User: What surface does this nanobody cover on its target, a VapC toxin family PIN domain ribonuclease from Acidobacteriota?

Target: MSKWVLDSSAILAALQGEPGAERVEAVIGNSQASAVNIAEVFTKLAEAGQLNKHVLDDFYSLGIEIIDFDTDQARKTAELRPVTKHLGLSLGDRSCLALAMLTKATAVTADGAWKKITFCKVDVIR

Starting nanobody: DVQLVESGGGSVQAGGSLRLSCAASGKTSSIKVMGWFRQAPGKEREGVAAGSRFTGNTYYADSVKGRFTVSLDNAENTVYLQMNSLKPEDTALYYCAALPGLLPALFTPENANYWGQGTQVTVSS

A model of the two together, with the target as the first chain:
């Protein structure tokens, strides 16, 4: 199965219809996301007062496979800090990349800073 | 650009039915959710019903569940609102609206990018 791992910015772009959303839409039904990135997405919805049962049911229907954050991912996430420090990537960003590396998937993001990443496949949607 | 044109409004007695239509034209490929808001005099604009062209999911305000049905014709870029068992409280200016985002449950005035001019629905007792 072709594999895509979505970071928070890519998911939010699709939910909000931002530039590049179409590239996320094309893969969203066959994609994964770390529970850490899902927490970031749900946090944005909660801050806007929009984290409710109806929104969650809609979200779950999109077909993103949510992957629990385990110890192997935690270790990989930490190991990525030295090689991404110059890019200013958050814990959530590194969690997405860790999952993409462990599953040999392409990481999908709206953050242009990821264009400089060379240690895994990255698709910057805009 | 996207243009939305509503039709089907009018006057009806309580218990009656009306069917609203809204046709989209222009760059319609950017639209993922279409639906209806309404605004009664002196009240804030509120979401009524919406449907997703992407997922097929729908959303209804609690006040209209079981009485109103939203449906989409993607080939004609048209959203419909079938309004049954109408009550005087349903009297309002009804607006068609559209979002580029995927989730009908996020159908709010703040999130809608495109708006129609509105069609009046008046329900007399």
């Amino acid at each position: 199965m072709s594999k895509w791992v979505l970071d928070s910015s890519a998911i939010l772009a699709a939910l909000q219809g931002e530039p590049g959303a179409e590239r996320v839409e094309a893969v969203i039904g066959n994609s994964q996301a770390s529970a850490v990135n899902i927490a970031e997405v749900f946090t944005k919805l909660a801050e806007a007062g929009q984290l409710n049962k109806h929104v969650l049911d809609d979200f779950y229907s999109l077909g993103i496979e949510i992957i629990d954050f385990d110890t192997d991912q935690a270790r990989k996430t930490a190991e990525l800090r030295p090689v991404t420090k110059h890019l200013g990537l958050s814990l959530g960003d590194r969690s997405c990349l860790a999952l993409a590396m462990l599953t040999k998937a392409t990481a999908v993001t709206a953050d242009g800073a990821w264009k400089k990443i060379t240690f895994c496949k990255v698709d910057v949607i805009r | 650009d996207v243009q939305l044109v509503e039709s089907g409004g009018g006057s009806v007695q309580a218990g009656g039915s009306l069917r609203l239509s809204c046709a989209a034209s222009g760059k319609t490929s950017s639209i993922k959710v279409m639906g209806w808001f309404r605004q009664a005099p002196g009240k804030e604009r509120e979401g009524v019903a919406a449907g997703s062209r992407f997922t097929g999911n729908t959303y209804y305000a609690d006040s209209v569940k079981g009485r109103f049905t939203v449906s989409l014709d993607n080939a004609e870029n048209t959203v419909y609102l079938q309004m049954n068992s109408l009550k005087p409280e349903d009297t309002a200016l009804y607006y068609c609206a559209a979002l580029p985002g995927l989730l009908p449950a996020l159908f709010t005035p703040e999130n809608a990018n495109y708006w129609g001019q509105g069609t009046q629905v008046t329900v007399s007792s």

Model: It covers a mostly helical patch, where the target's hydrophobic L15, V55, F59 and L62 lie alongside the acidic E25 and D58. The nanobody's CDR3 makes most of the contacts, joined by K32 in CDR1 and by F54 and N57 in CDR2. Numbering is sequential along each chain, with no antibody scheme applied. All structures and binding effects here are computed, not measured, and may be mistaken.

User: The first step is L106F, in the binder's CDR3. What happens?

Model: Predicted binding is weaker. Leucine rests against the target's Q50 and V55, and phenylalanine keeps both while reaching L15 and L45. The ring may fit poorly despite touching more. The starting design remains the incumbent, meaning the best so far.

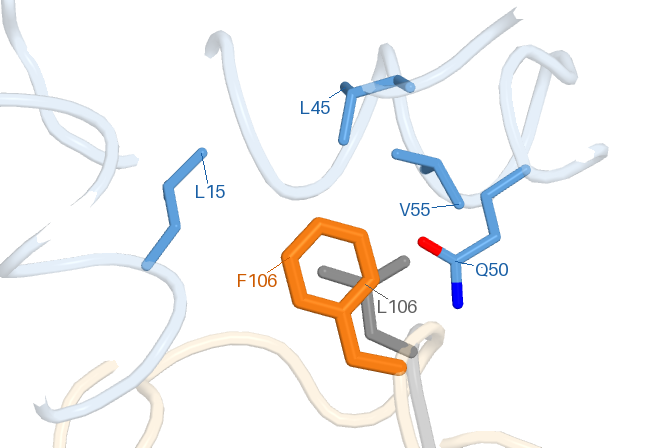
L106F, with the old side chain gray, the new one orange, and target residues L15, L45, Q50 and V55 blue. Dashes in these pictures mark polar contacts in a single prediction; the text goes by what most predictions agree on, which may be fewer bonds.

User: What about P100R, also in CDR3?

Model: Predicted affinity rises, and the mutation is carried forward. Proline lies against the target's G17, whereas arginine only grazes it in this model, so the contacts don't explain the gain.

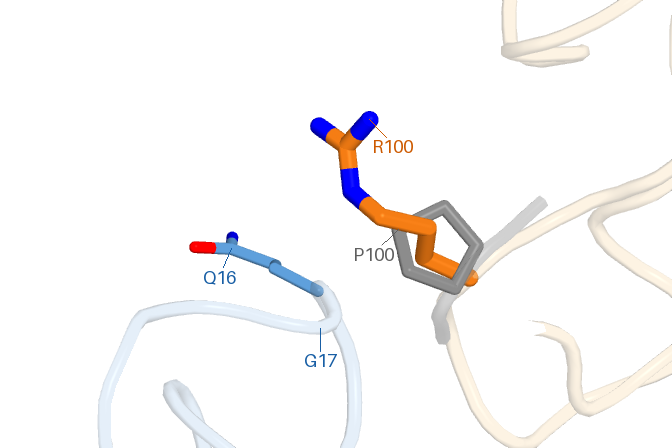
P100R beside target residues Q16 and G17.

User: And R100Y at that same position?

Model: It is computed to be unfavorable, so arginine stays. Tyrosine restores closer contact with the target's G17, as proline had. Since both trail arginine, packing there is probably not what decides the matter.

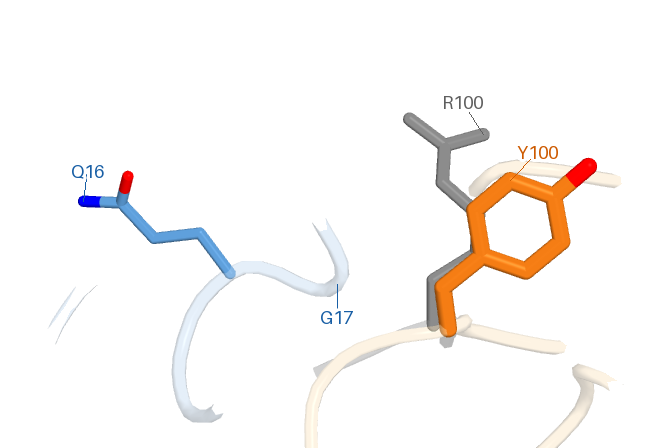
R100Y beside target residues Q16 and G17.

User: Next door, what does G101H do?

Model: Predicted affinity falls. Glycine skims the target from A14 to G17. Histidine settles against Q16, and the binder's L102 gains packing and a backbone hydrogen bond with target L15. Those additions may come at a cost to the loop's shape.

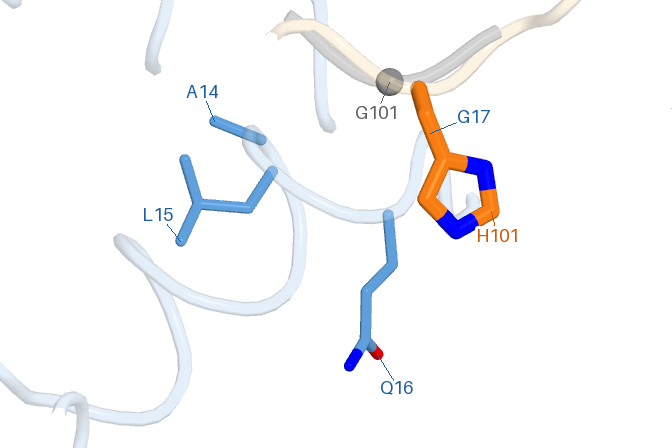
G101H with target residues A14, L15, Q16 and G17.

User: How does G101S compare with the incumbent?

Model: Predicted binding is much weaker, although serine replaces glycine's light contact with a hydrogen bond to the target's L15 backbone. With both a small and a large side chain losing, the loop may need glycine's backbone freedom or the space it leaves. G101 is retained.

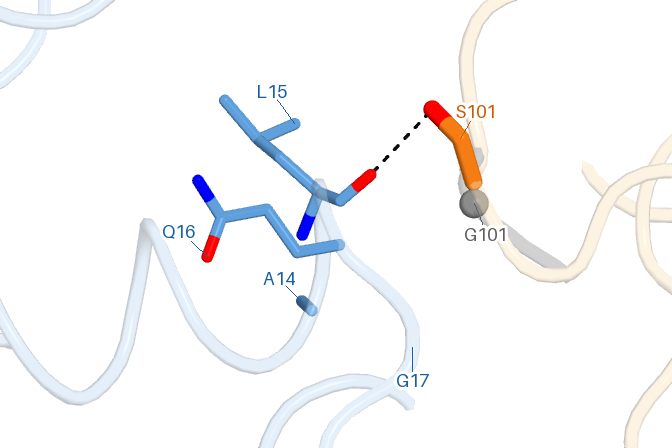
G101S with target residues A14, L15, Q16 and G17.

User: What comes of A105V, further along CDR3?

Model: This mutation is predicted to be strongly deleterious and is dropped. Valine still meets the target's H54 and V55, but alanine's backbone hydrogen bond to D58 disappears, and binder L106 loses touch with V55. New contacts from binder N57 and L102 don't compensate. The branched side chain probably pushes this stretch out of position.

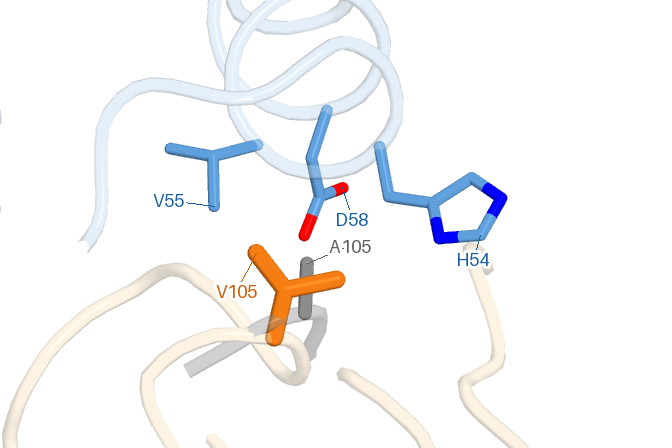
A105V among target residues H54, V55 and D58.

User: And L103F?

Model: It is predicted to be neutral, so the incumbent keeps leucine. That side chain sits among the target's L15, D58, F59 and L62. Phenylalanine keeps those neighbors and adds V55, while binder L102 picks up contacts with L15. The site seems to accept a larger hydrophobic group without rewarding it.

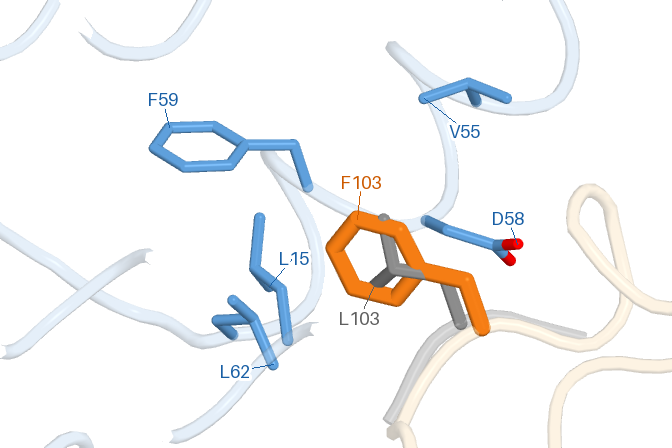
L103F among target residues L15, V55, D58, F59 and L62.

User: Back at position 106, how does L106V fare?

Model: Predicted affinity falls, and leucine stays. Valine touches the same target residues, Q50 and V55, and binder L102 gains a backbone hydrogen bond with L15. No lost contact explains the result, though the shorter side chain may fill the space less well.

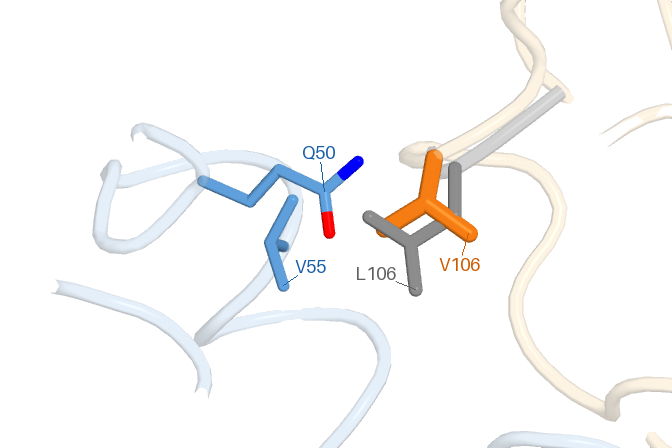
L106V against target residues Q50 and V55.

User: The next step is T108L, in CDR3. What is the result?

Model: Predicted binding is stronger, and L108 joins R100 in the incumbent. Threonine has no consistent contact with the target, while leucine reaches Q50. It plausibly extends the interface by covering the nonpolar part of that glutamine's side chain.

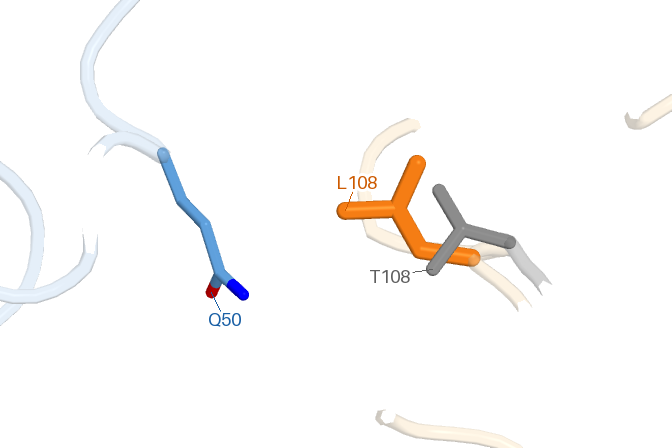
T108L near target residue Q50.

User: With L108 in place, what does L106F do?

Model: It is computed to be highly unfavorable, leaving the incumbent unchanged. The ring again adds the target's L15 and L45 to leucine's Q50 and V55. Losing in both backgrounds suggests that its bulk or shape is ill suited here.

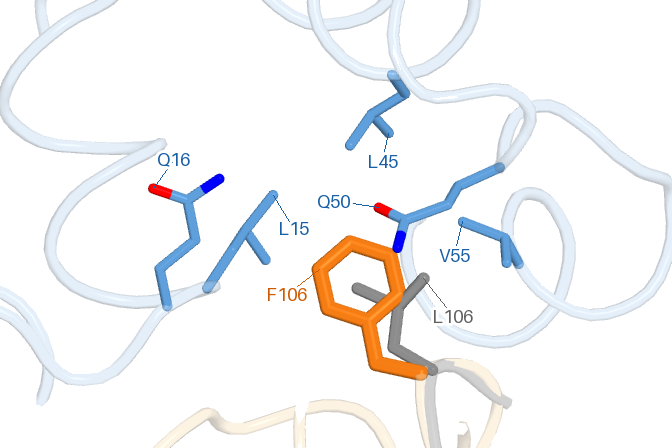
L106F with target residues L15, Q16, L45, Q50 and V55.

User: What about N57T, in CDR2?

Model: The mutation is predicted to be deleterious, so asparagine remains. It forms hydrogen bonds with the target's D58 and S61, whereas threonine keeps only the bond to D58. The longer amide is probably better able to bridge them.

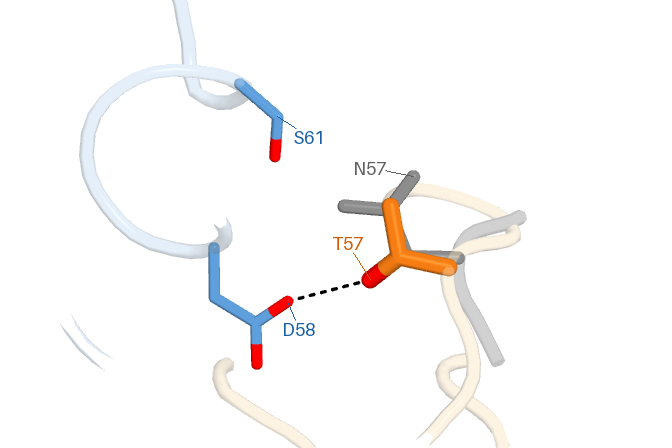
N57T facing target residues D58 and S61.

User: How does L103V turn out?

Model: Predicted affinity falls sharply, and leucine is kept. Valine holds on to the target's D58 but gives up L15, F59 and L62. Binder A105 also loses the packing against D58 that arrived with T108L. Given that phenylalanine is tolerated, this position appears to need enough length to reach the hydrophobic cluster.

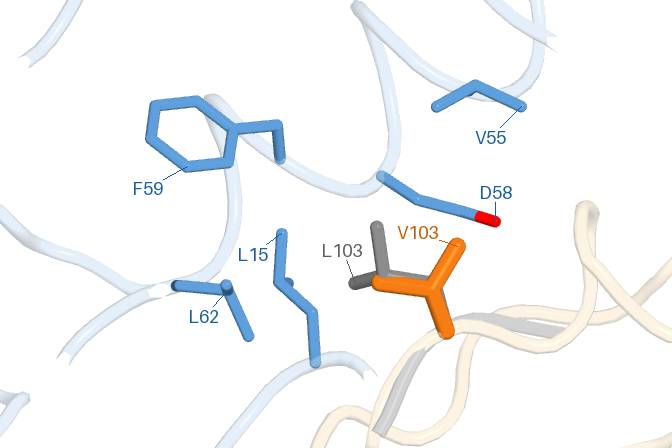
L103V among target residues L15, V55, D58, F59 and L62.

User: And L106A?

Model: Predicted binding is far weaker, so the incumbent stands. Alanine hardly reaches leucine's target partners, Q50 and V55. Binder A105 stops packing against D58, and binder L102 shifts its backbone hydrogen bond from A14 to L15. Leucine may help seat the whole loop, with a size that fits better than alanine, valine or phenylalanine.

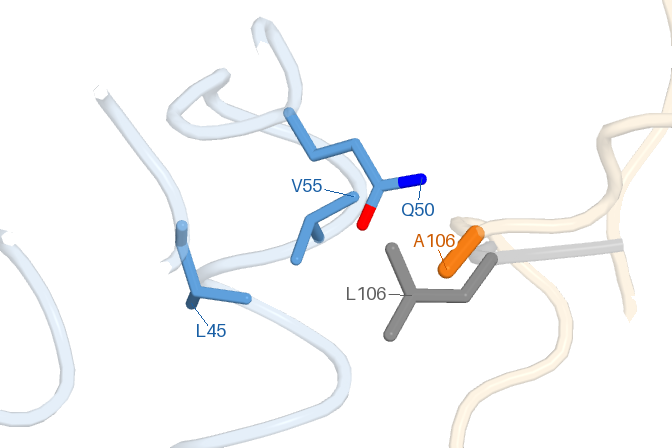
L106A with target residues L45, Q50 and V55.

User: What does L102R do in CDR3?

Model: It is predicted to be strongly deleterious and is not kept. Leucine nestles against the target's A14, E25 and L62 and shares a backbone hydrogen bond with A14. Arginine cannot be placed reliably, so its contacts are unknown. A charged group may be hard to accommodate in this partly hydrophobic spot, even with E25 nearby.

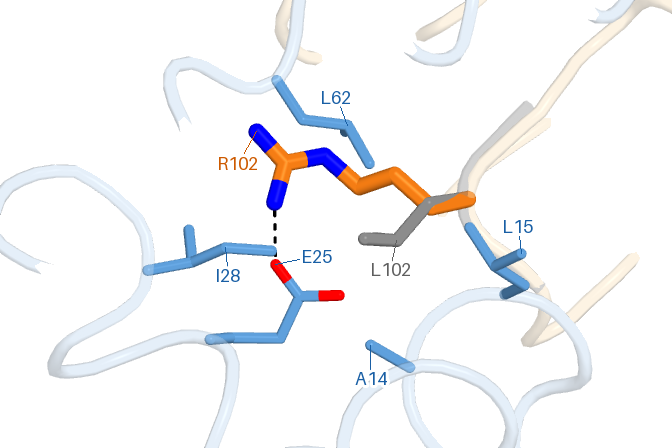
L102R with target residues A14, L15, E25, I28 and L62.

User: What about P104V, in the same loop?

Model: This step is computed to be favorable, and V104 enters the incumbent. Proline simply leans on the target's D58, while valine hydrogen-bonds to it through its backbone. Proline lacks a backbone NH, so supplying one is a likely source of the gain, which comes despite binder K32 losing its packing against target E25.

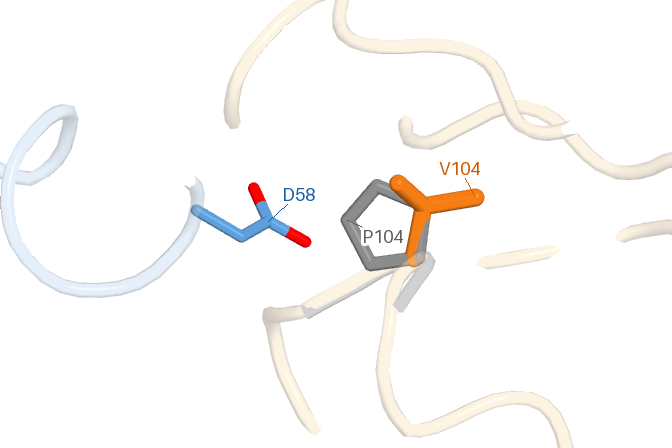
P104V beside target residue D58.

User: How does N57T fare in this background?

Model: Predicted affinity falls again, and asparagine stays. Its hydrogen bonds to the target's D58 and S61 give way to a faint contact between threonine and D58. Binder K32 regains its packing against E25, apparently too little to make up the difference.

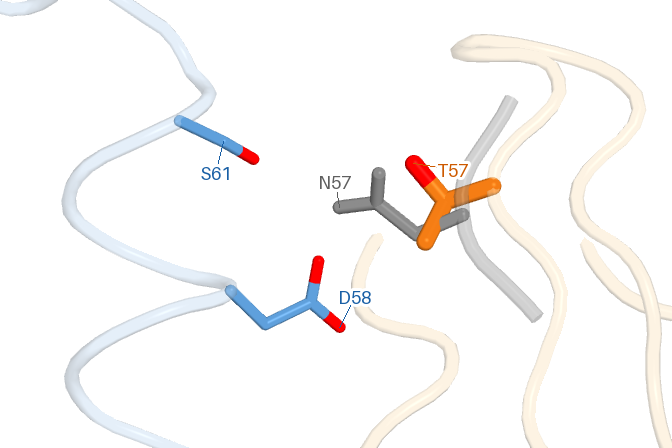
N57T near target residues D58 and S61.

User: Which design is best overall?

Model: The one carrying P100R, P104V and T108L. Its predicted binding is much stronger than the starting design's, and its interface is modelled with confidence.

Final nanobody: DVQLVESGGGSVQAGGSLRLSCAASGKTSSIKVMGWFRQAPGKEREGVAAGSRFTGNTYYADSVKGRFTVSLDNAENTVYLQMNSLKPEDTALYYCAALRGLLVALFLPENANYWGQGTQVTVSS

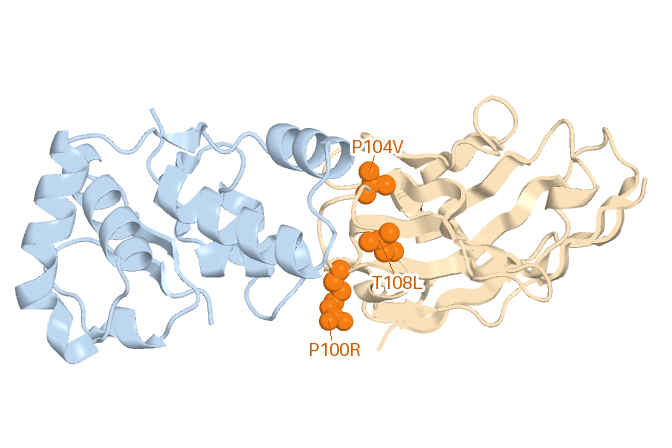
The final complex, with the target pale blue, the binder pale orange, and side chains that differ from the start as orange spheres.

User: So what does this target want from a binder?

Model: The predictions favor a closely fitted, largely hydrophobic CDR3. Binder L102 covers target A14 and L62, leucine or phenylalanine at 103 reaches L15, F59 and L62, L106 meets Q50 and V55, and L108 adds coverage of Q50.

They also favor hydrogen-bond donors around the target's D58: the binder's backbone at V104 and A105, and the amide of N57, which also reaches S61. Arginine is preferred at 100, where the final model shows it hydrogen-bonding to the target's G17 backbone. Binder K32 forms a salt bridge with E25, and F54 lies against E25, I28 and L62, though neither is tested by mutation.

The predictions argue against replacing glycine at 101, putting arginine at 102, shortening 57, 103 or 106, and adding bulk at 105 or 106. On this surface they favor a side chain of fitting size over one that merely touches more.